Mutating a nanobody against an Aquimarina CheY-like protein

The target was the CheY chemotaxis protein, or a CheY-like receiver domain, from Aquimarina: MFKSVLLIDDNRCDNFVHRKIIERFQFAKYVYDCRDGQEALDFLNQYKNPDSTVVNPEIIFLDINMPVMNGWEFLEEYNQLKPDLQQQHIIVMLSTSANPTDKFKAKNHPFVLDFMSKPLSKEKLEKIKTVLEYEK

The starting binder was this nanobody, numbered sequentially rather than by an antibody scheme: QVQLQESGGGLVQPGGSLRLSCAASGSRFLIIRMGWYRQPPGKQREWVATINFEGGTLYADSVKGRFAISRDNAKNTVYLQMNDLKPEDTAVYYCNALTYKGNSWGQGTQVTVSS

Predicted complex (target, then binder):
């Protein structure tokens, strides 16, 4: 079980469904959500505050299609964060569509572990665990 | 704990080239990505280039077209080929690696571009 995850998605229903799936399969102890890319950047910076009770997310589920700051624009801003912060998160991009351009771009983005269609499922969560926990 | 050893730094004239190497050892888990960062004199450490386990690459705008990151999976080694070097490329260059258990930093290698 991971310590914490962050859901970045403007859709409240998707955030709710994904939170329930993550909790049901005990994928993470803490689940945080943000509804746009700027809120997410502010969230990621807040654990610098010693009074914060936020557990730094190990995994970020990032929706591609968001208003104001879409998932790709978020990644550009994420690349500008301090290196110590930038190096702490494993990013999985989520989309409702199988757009080949977005899939190709995500699979070739070095900060992105994987690209998956919504909704998350037990099988998709188990795939992430298997890849990350593989011992040589 | 992943151990990272950088090499290949040195003094070079403007317009010259250097190749940095970063050898990773001791990892029990997938190295999700490795990257190069640099700290110019009197400035904060900044990102330079990253390569992931599937070969995807990304570069900072300031080095695009001049630097190339690559990897040798058999040697667990990542390279940074630096061409057309400029005085502003002067910095300590750091290697970084991310696994499921967290990230590790190398100790750095000095690159100086000077007449």
């Amino acid at each position: 079980m991971f310590k914490s995850v962050l859901l970045i998605d403007d859709n409240r229903c998707d955030n709710f469904v994904h939170r329930k799936i993550i909790e049901r399969f005990q994928f993470a102890k803490y689940v945080y959500d943000c509804r746009d890319g700027q809120e997410a950047l502010d969230f990621l910076n807040q654990y610098k505050n010693p009074d914060s009770t936020v557990v730094n997310p190990e995994i970020i589920f990032l929706d591609i299609n968001m208003p104001v700051m879409n998932g790709w624009e978020f990644l550009e801003e994420y690349n500008q964060l301090k290196p110590d912060l930038q190096q702490q998160h494993i990013i999985v991009m989520l989309s409702t569509s199988a757009n080949p351009t977005d899939k190709f771009k995500a699979k070739n983005h070095p900060f992105v572990l994987d690209f998956m269609s919504k909704p998350l499922s037990k099988e998709k969560l188990e795939k992430i665990k298997t890849v990350l926990e593989y011992e040589k | 704990q992943v151990q990272l050893q950088e090499s290949g730094g040195g003094l070079v004239q403007p317009g010259g080239s250097l190749r940095l190497s970063c050898a990773a050892s001791g990892s029990r888990f997938l190295i999700i990505r490795m990257g190069w960062y640099r700290q110019p004199p009197g400035k904060q450490r900044e990102w330079v280039a990253t390569i992931n386990f599937e070969g995807g690459t990304l570069y900072a705008d300031s080095v695009k077209g001049r630097f190339a990151i690559s990897r040798d999976n058999a040697k667990n080694t990542v390279y940074l080929q630096m061409n057309d070097l400029k005085p502003e490329d002067t910095a300590v260059y750091y290697c970084n690696a991310l696994t499921y258990k967290g990230n590790s930093w190398g100790q750095g290698t000095q690159v100086t571009v000077s007449s």

Every structure and binding effect described here was predicted by computation, not measured.

Against the target, E54R made for a better predicted binder. Glu54, in the binder's CDR2, had only grazed target Lys107. Arginine packed against that lysine and hydrogen-bonded to the target backbone at Lys107, Val112 and Leu113, although this brought like charges together. The new bonds may have helped, but so may simply removing an acidic side chain. This variant became the working design.

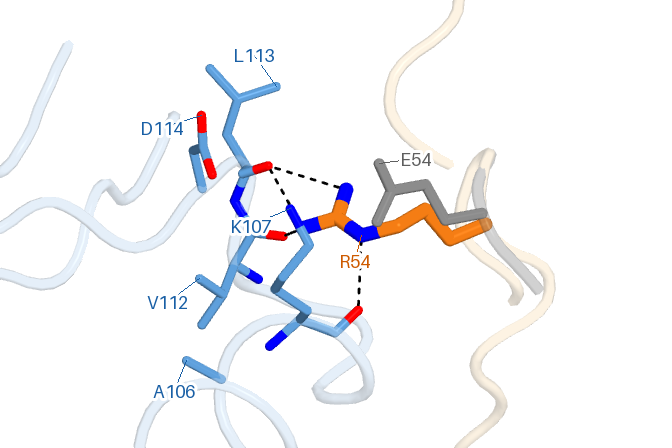
E54R is shown with the old side chain in gray, the new one in orange, and target residues including Lys107, Val112 and Leu113 in blue. Dashes in these pictures mark polar contacts in a single prediction; only those that persist from model to model count as bonds in the text.

With R28Y+L58V, the complex was predicted to form about as readily as with the working design. Binder position 28, in CDR1, only brushed the target's C-terminal tail as either arginine or tyrosine. In CDR2, valine kept leucine's packing against target Pro110 and Phe111, suggesting that a smaller hydrophobic group sufficed. New contacts elsewhere brought no clear benefit, and neither mutation was kept.

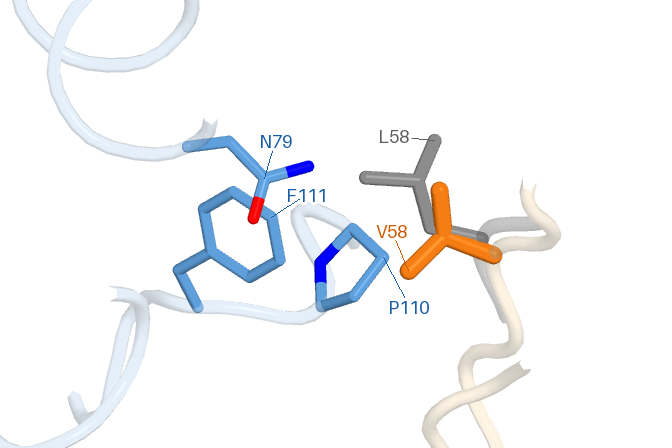
L58V is shown beside target Asn79, Pro110 and Phe111.

In the L30M variant, modelled recognition of the target was about equal to that of the working design. Leu30, in the binder's CDR1, had rested on target Val131 and shared a main-chain hydrogen bond with target Leu132. Methionine, also hydrophobic, preserved the packing without the bond, which therefore seemed dispensable. Leucine stayed.

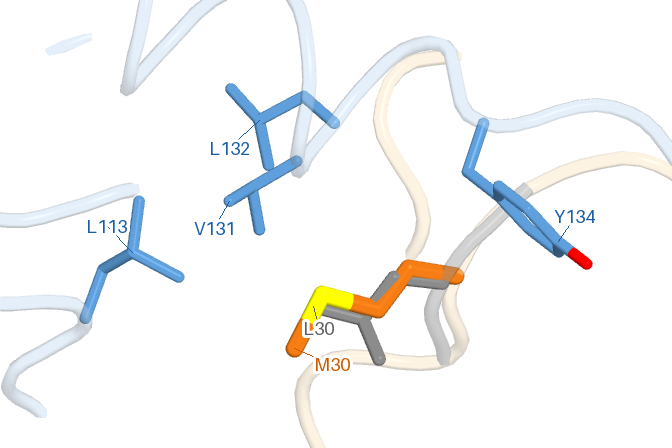
L30M is shown with target Val131, Leu132 and Tyr134.

N52I made for a far worse predicted binder and was discarded. The binder's Asn52, in CDR2, had packed against target Pro110 and hydrogen-bonded to the backbone of His109 and Pro110. Isoleucine, whose branched side chain cannot form hydrogen bonds, made only faint contact with target Lys107 and Pro110. Binder Arg33 also lost its bonds to target His89 and Phe111, and binder Trp47 its packing against target Gln87. The small amide probably helped seat the wider interface.

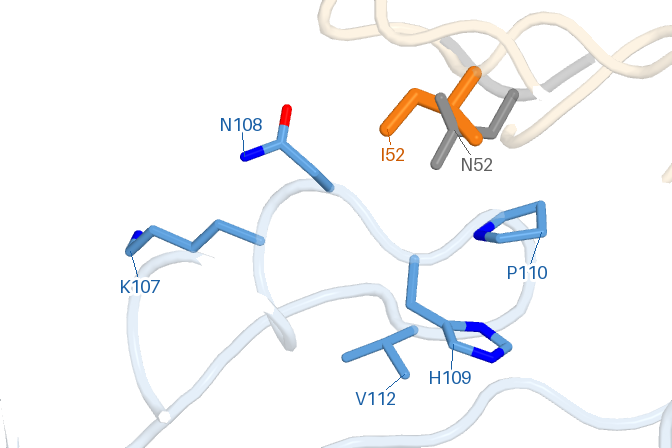
N52I is shown against the target segment from Lys107 to Pro110.

With R54D+Y100F, the complex was expected to form far less readily, and the pair was dropped. The binder's Arg54 had bonded to the target backbone, while its Tyr100, in CDR3, had lain against target Phe2, Leu132 and Glu133. The variant could not be placed reliably on the target, leaving no new contacts to interpret. Returning an acid to position 54 was a plausible cause, but its effect could not be separated from the loss of the tyrosine hydroxyl.

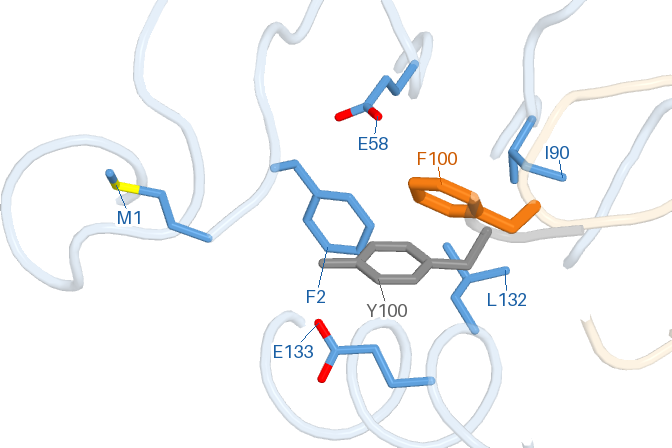
Y100F is shown with target Phe2, Ile90, Leu132 and Glu133.

In the R33Y variant, predicted recognition was poorer than in the working design. The binder's Arg33, in CDR1, had hydrogen-bonded to the target backbone at Gln87, His89 and Phe111. Tyrosine still packed against Gln87 and Phe111 but bonded only to Gln87, and contacts gained by binder Tyr37 and Thr50 did not compensate. A broad, rigid ring may have suited this site between target loops less well than a flexible polar chain. Arginine was retained.

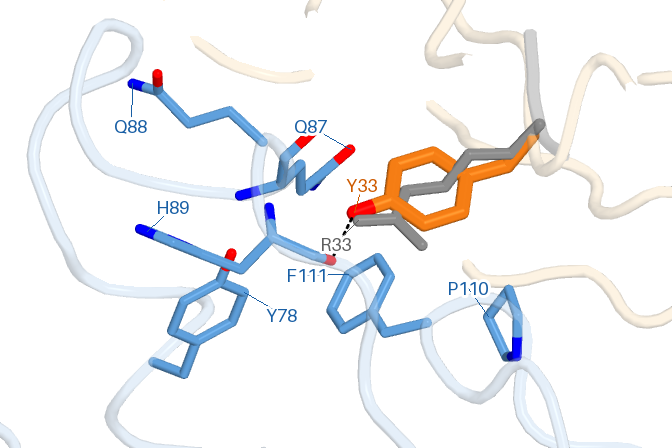
R33Y is shown among target Gln87, His89 and Phe111.

R33Y+Y100S made for a worse binder in the predictions. Binder Tyr33 again lacked arginine's bonds to target His89 and Phe111. At binder position 100, the small serine gave up tyrosine's packing against target Phe2 and Glu133, but stayed against Leu132 and hydrogen-bonded to its backbone. Since R33Y alone had also been worse, serine could not be assigned a cost of its own. Neither mutation was carried forward.

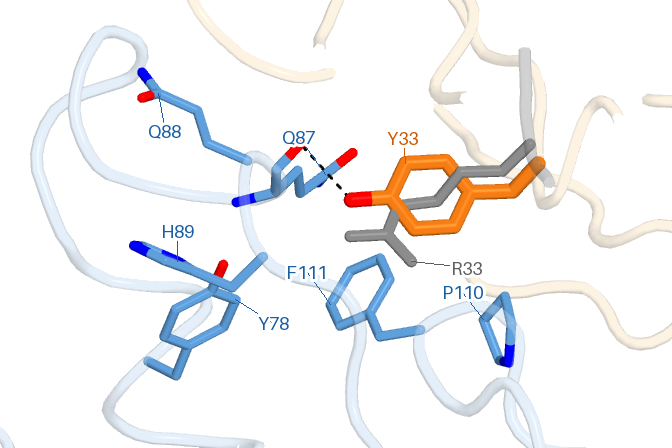
R33Y, from R33Y+Y100S, is shown with target Gln87, His89 and Phe111.

After R54K, the complex was predicted to form about as readily as before. Lysine kept the positive charge and the hydrogen bonds to the backbone of target Val112 and Leu113, while arginine's contacts with target Lys107 disappeared. Those had mixed favorable interactions with charge repulsion, so their net value may have been small. The working design kept Arg54.

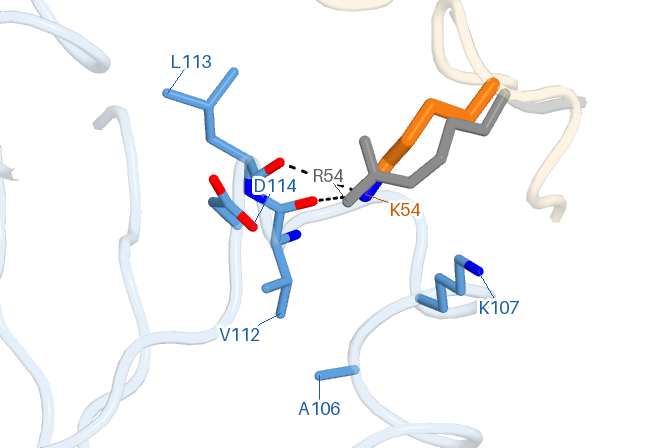
R54K is shown near target Lys107, Val112 and Leu113.

In the R33Y+Y100P variant, computed recognition was poorer, and the working design stood. Binder Tyr33 once more bonded only to the backbone of target Gln87. Proline at binder position 100 kept hydrophobic contact with target Leu132 and traded Phe2 and Glu133 for Ile90, while CDR1 gained packing near the target's tail. The result resembled that of R33Y alone, leaving proline's effect uncertain.

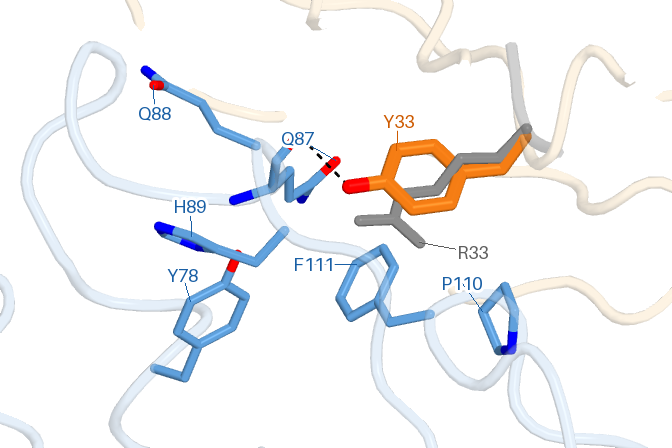
R33Y, from R33Y+Y100P, is shown beside target Gln87, His89 and Phe111.

R33Y+L58I made for a far worse modelled binder and was set aside. Here binder Tyr33 kept its packing and backbone bond at target Phe111 but lost arginine's hold on both Gln87 and His89. Binder Ile58 lay against target Pro110 and Phe111, as leucine had. Isoleucine branches closer to the backbone and may have made the tyrosine harder to accommodate, but L58I was not tested alone.

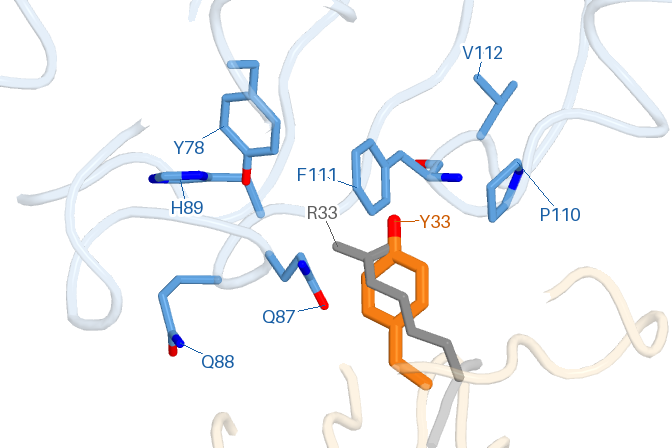
R33Y, from R33Y+L58I, is shown with target Gln87, Pro110 and Phe111.

With L30V+F53M, the complex was expected to form about as readily as with the working design. The shorter valine at binder position 30 lost leucine's packing against target Val131 and the main-chain bond to Leu132. In the binder's CDR2, Phe53 had rested on target Leu113, which methionine only skimmed. Either these contacts mattered little or gains elsewhere, such as a bond from binder Tyr37 to target Gln86, offset them. The pair was not adopted.

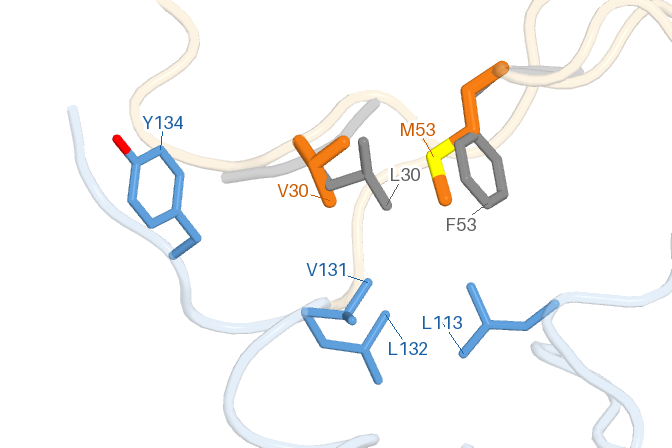
L30V+F53M is shown with target Leu113, Val131, Leu132 and Tyr134.

In the R54W variant, predicted recognition roughly matched that of the working design, which remained unchanged. Tryptophan made none of arginine's hydrogen bonds and instead packed against target Leu113, a contact that binder Phe53 lost. Neither positive charge nor those bonds therefore appeared essential. Arginine, lysine and tryptophan all lack a negative charge, and an acid here might have been disfavored by nearby target Asp114 and backbone carbonyls.

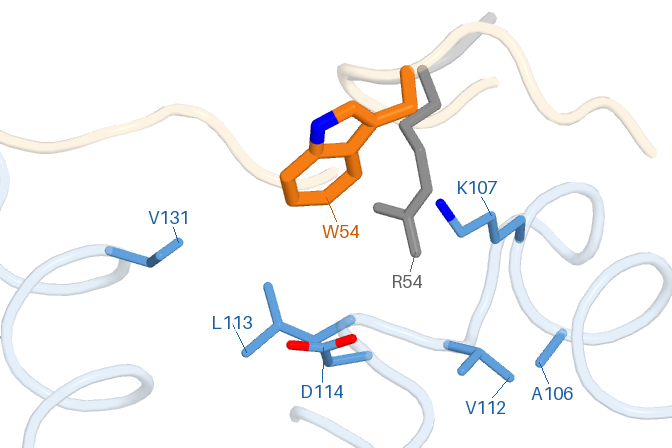
R54W is shown beside target Lys107, Leu113 and Asp114.

L30V alone made for an essentially unchanged predicted binder. Valine packed against target Tyr134 in place of leucine's contacts with Val131 and Leu132. This end of the target seemed to offer a hydrophobic side chain alternative resting places. The mutation was not kept.

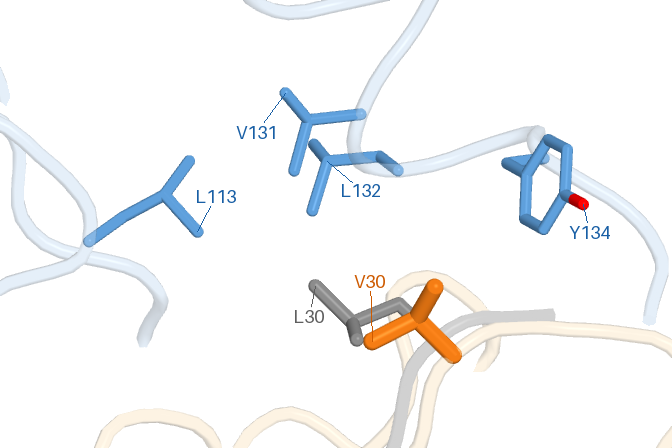
L30V is shown near target Val131, Leu132 and Tyr134.

After N103Q, the complex was computed to form about as readily as before. Asn103, in the binder's CDR3, had made only glancing contact with target Gln87 and Gln88. Glutamine, longer by a methylene group, reached far enough to pack against Gln88, but the added contact brought no evident advantage. Asparagine stayed.

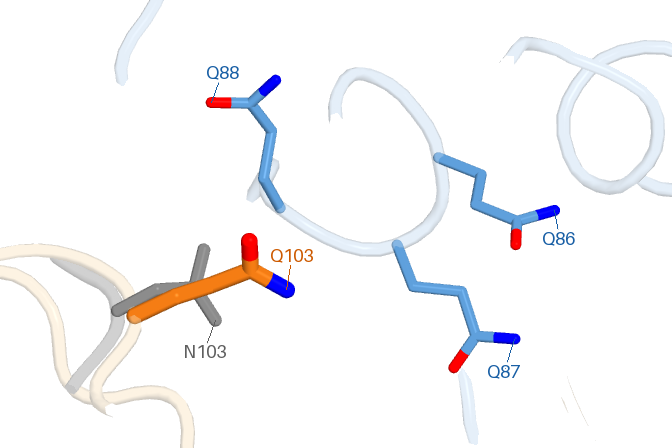
N103Q is shown with target Gln86, Gln87 and Gln88.

In the R28T+R33Q variant, predicted recognition improved over the working design, and both mutations were kept. Binder position 28 remained only loosely in touch with the target's tail. Binder Gln33 gave up arginine's backbone bonds and packing, merely brushing target Gln87, Pro110 and Phe111. Meanwhile, binder Leu30 gained packing against target Leu132 and Glu133 and a backbone hydrogen bond to Glu133, while binder Phe29 and Arg54 lost packing against target Glu133 and Lys107, respectively. Smaller, neutral side chains may have let CDR1 settle differently, but the contacts did not clearly explain the gain, and neither mutation could be credited alone. The result did suggest that tyrosine's trouble at position 33 involved more than lost hydrogen bonds.

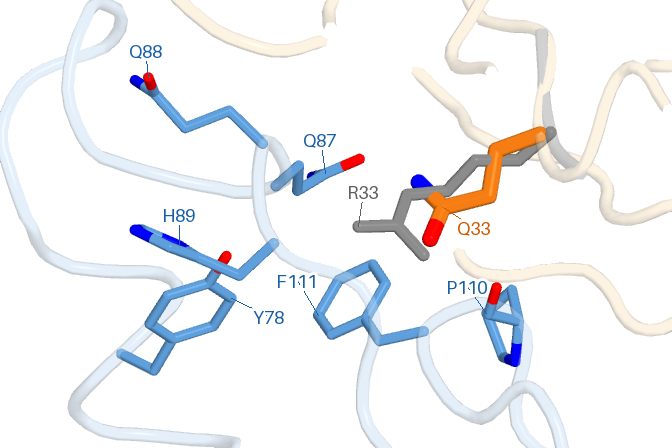
R33Q is shown among target Gln87, His89, Pro110 and Phe111.

The best design overall carried R28T+R33Q+E54R and was predicted to bind far better than the starting nanobody, with a confidently modelled interface: QVQLQESGGGLVQPGGSLRLSCAASGSTFLIIQMGWYRQPPGKQREWVATINFRGGTLYADSVKGRFAISRDNAKNTVYLQMNDLKPEDTAVYYCNALTYKGNSWGQGTQVTVSS

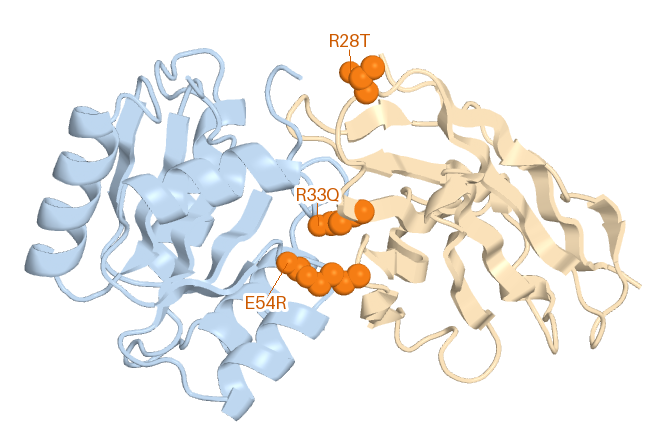
The whole final complex is shown with the target in pale blue, the binder in pale orange and the side chains of R28T+R33Q+E54R as orange spheres.

The predictions favored a binder whose CDR2 lay along the target from His109 to Asp114. Binder Asn52 supplied a small amide for bonding to the target backbone, while Thr50, Phe53 and Leu58 covered target Pro110, Phe111 and Leu113. Binder position 54 accepted arginine, lysine or tryptophan, and in the final design its arginine formed a salt bridge with target Asp114. Hydrophobic side chains at binder positions 30, 32 and 100 covered the patch around target Leu132, with leucine, methionine and valine all tolerated at 30. The binder's framework aromatics Tyr37 and Trp47 met the target between Asn79 and Gln87, and the neutral polar pair Thr28 and Gln33 was preferred to the original arginines.

The predictions argued most directly against isoleucine at binder position 52 and tyrosine at 33, and also disfavored an acidic residue at 54. Extra contacts alone did not reliably improve predicted binding.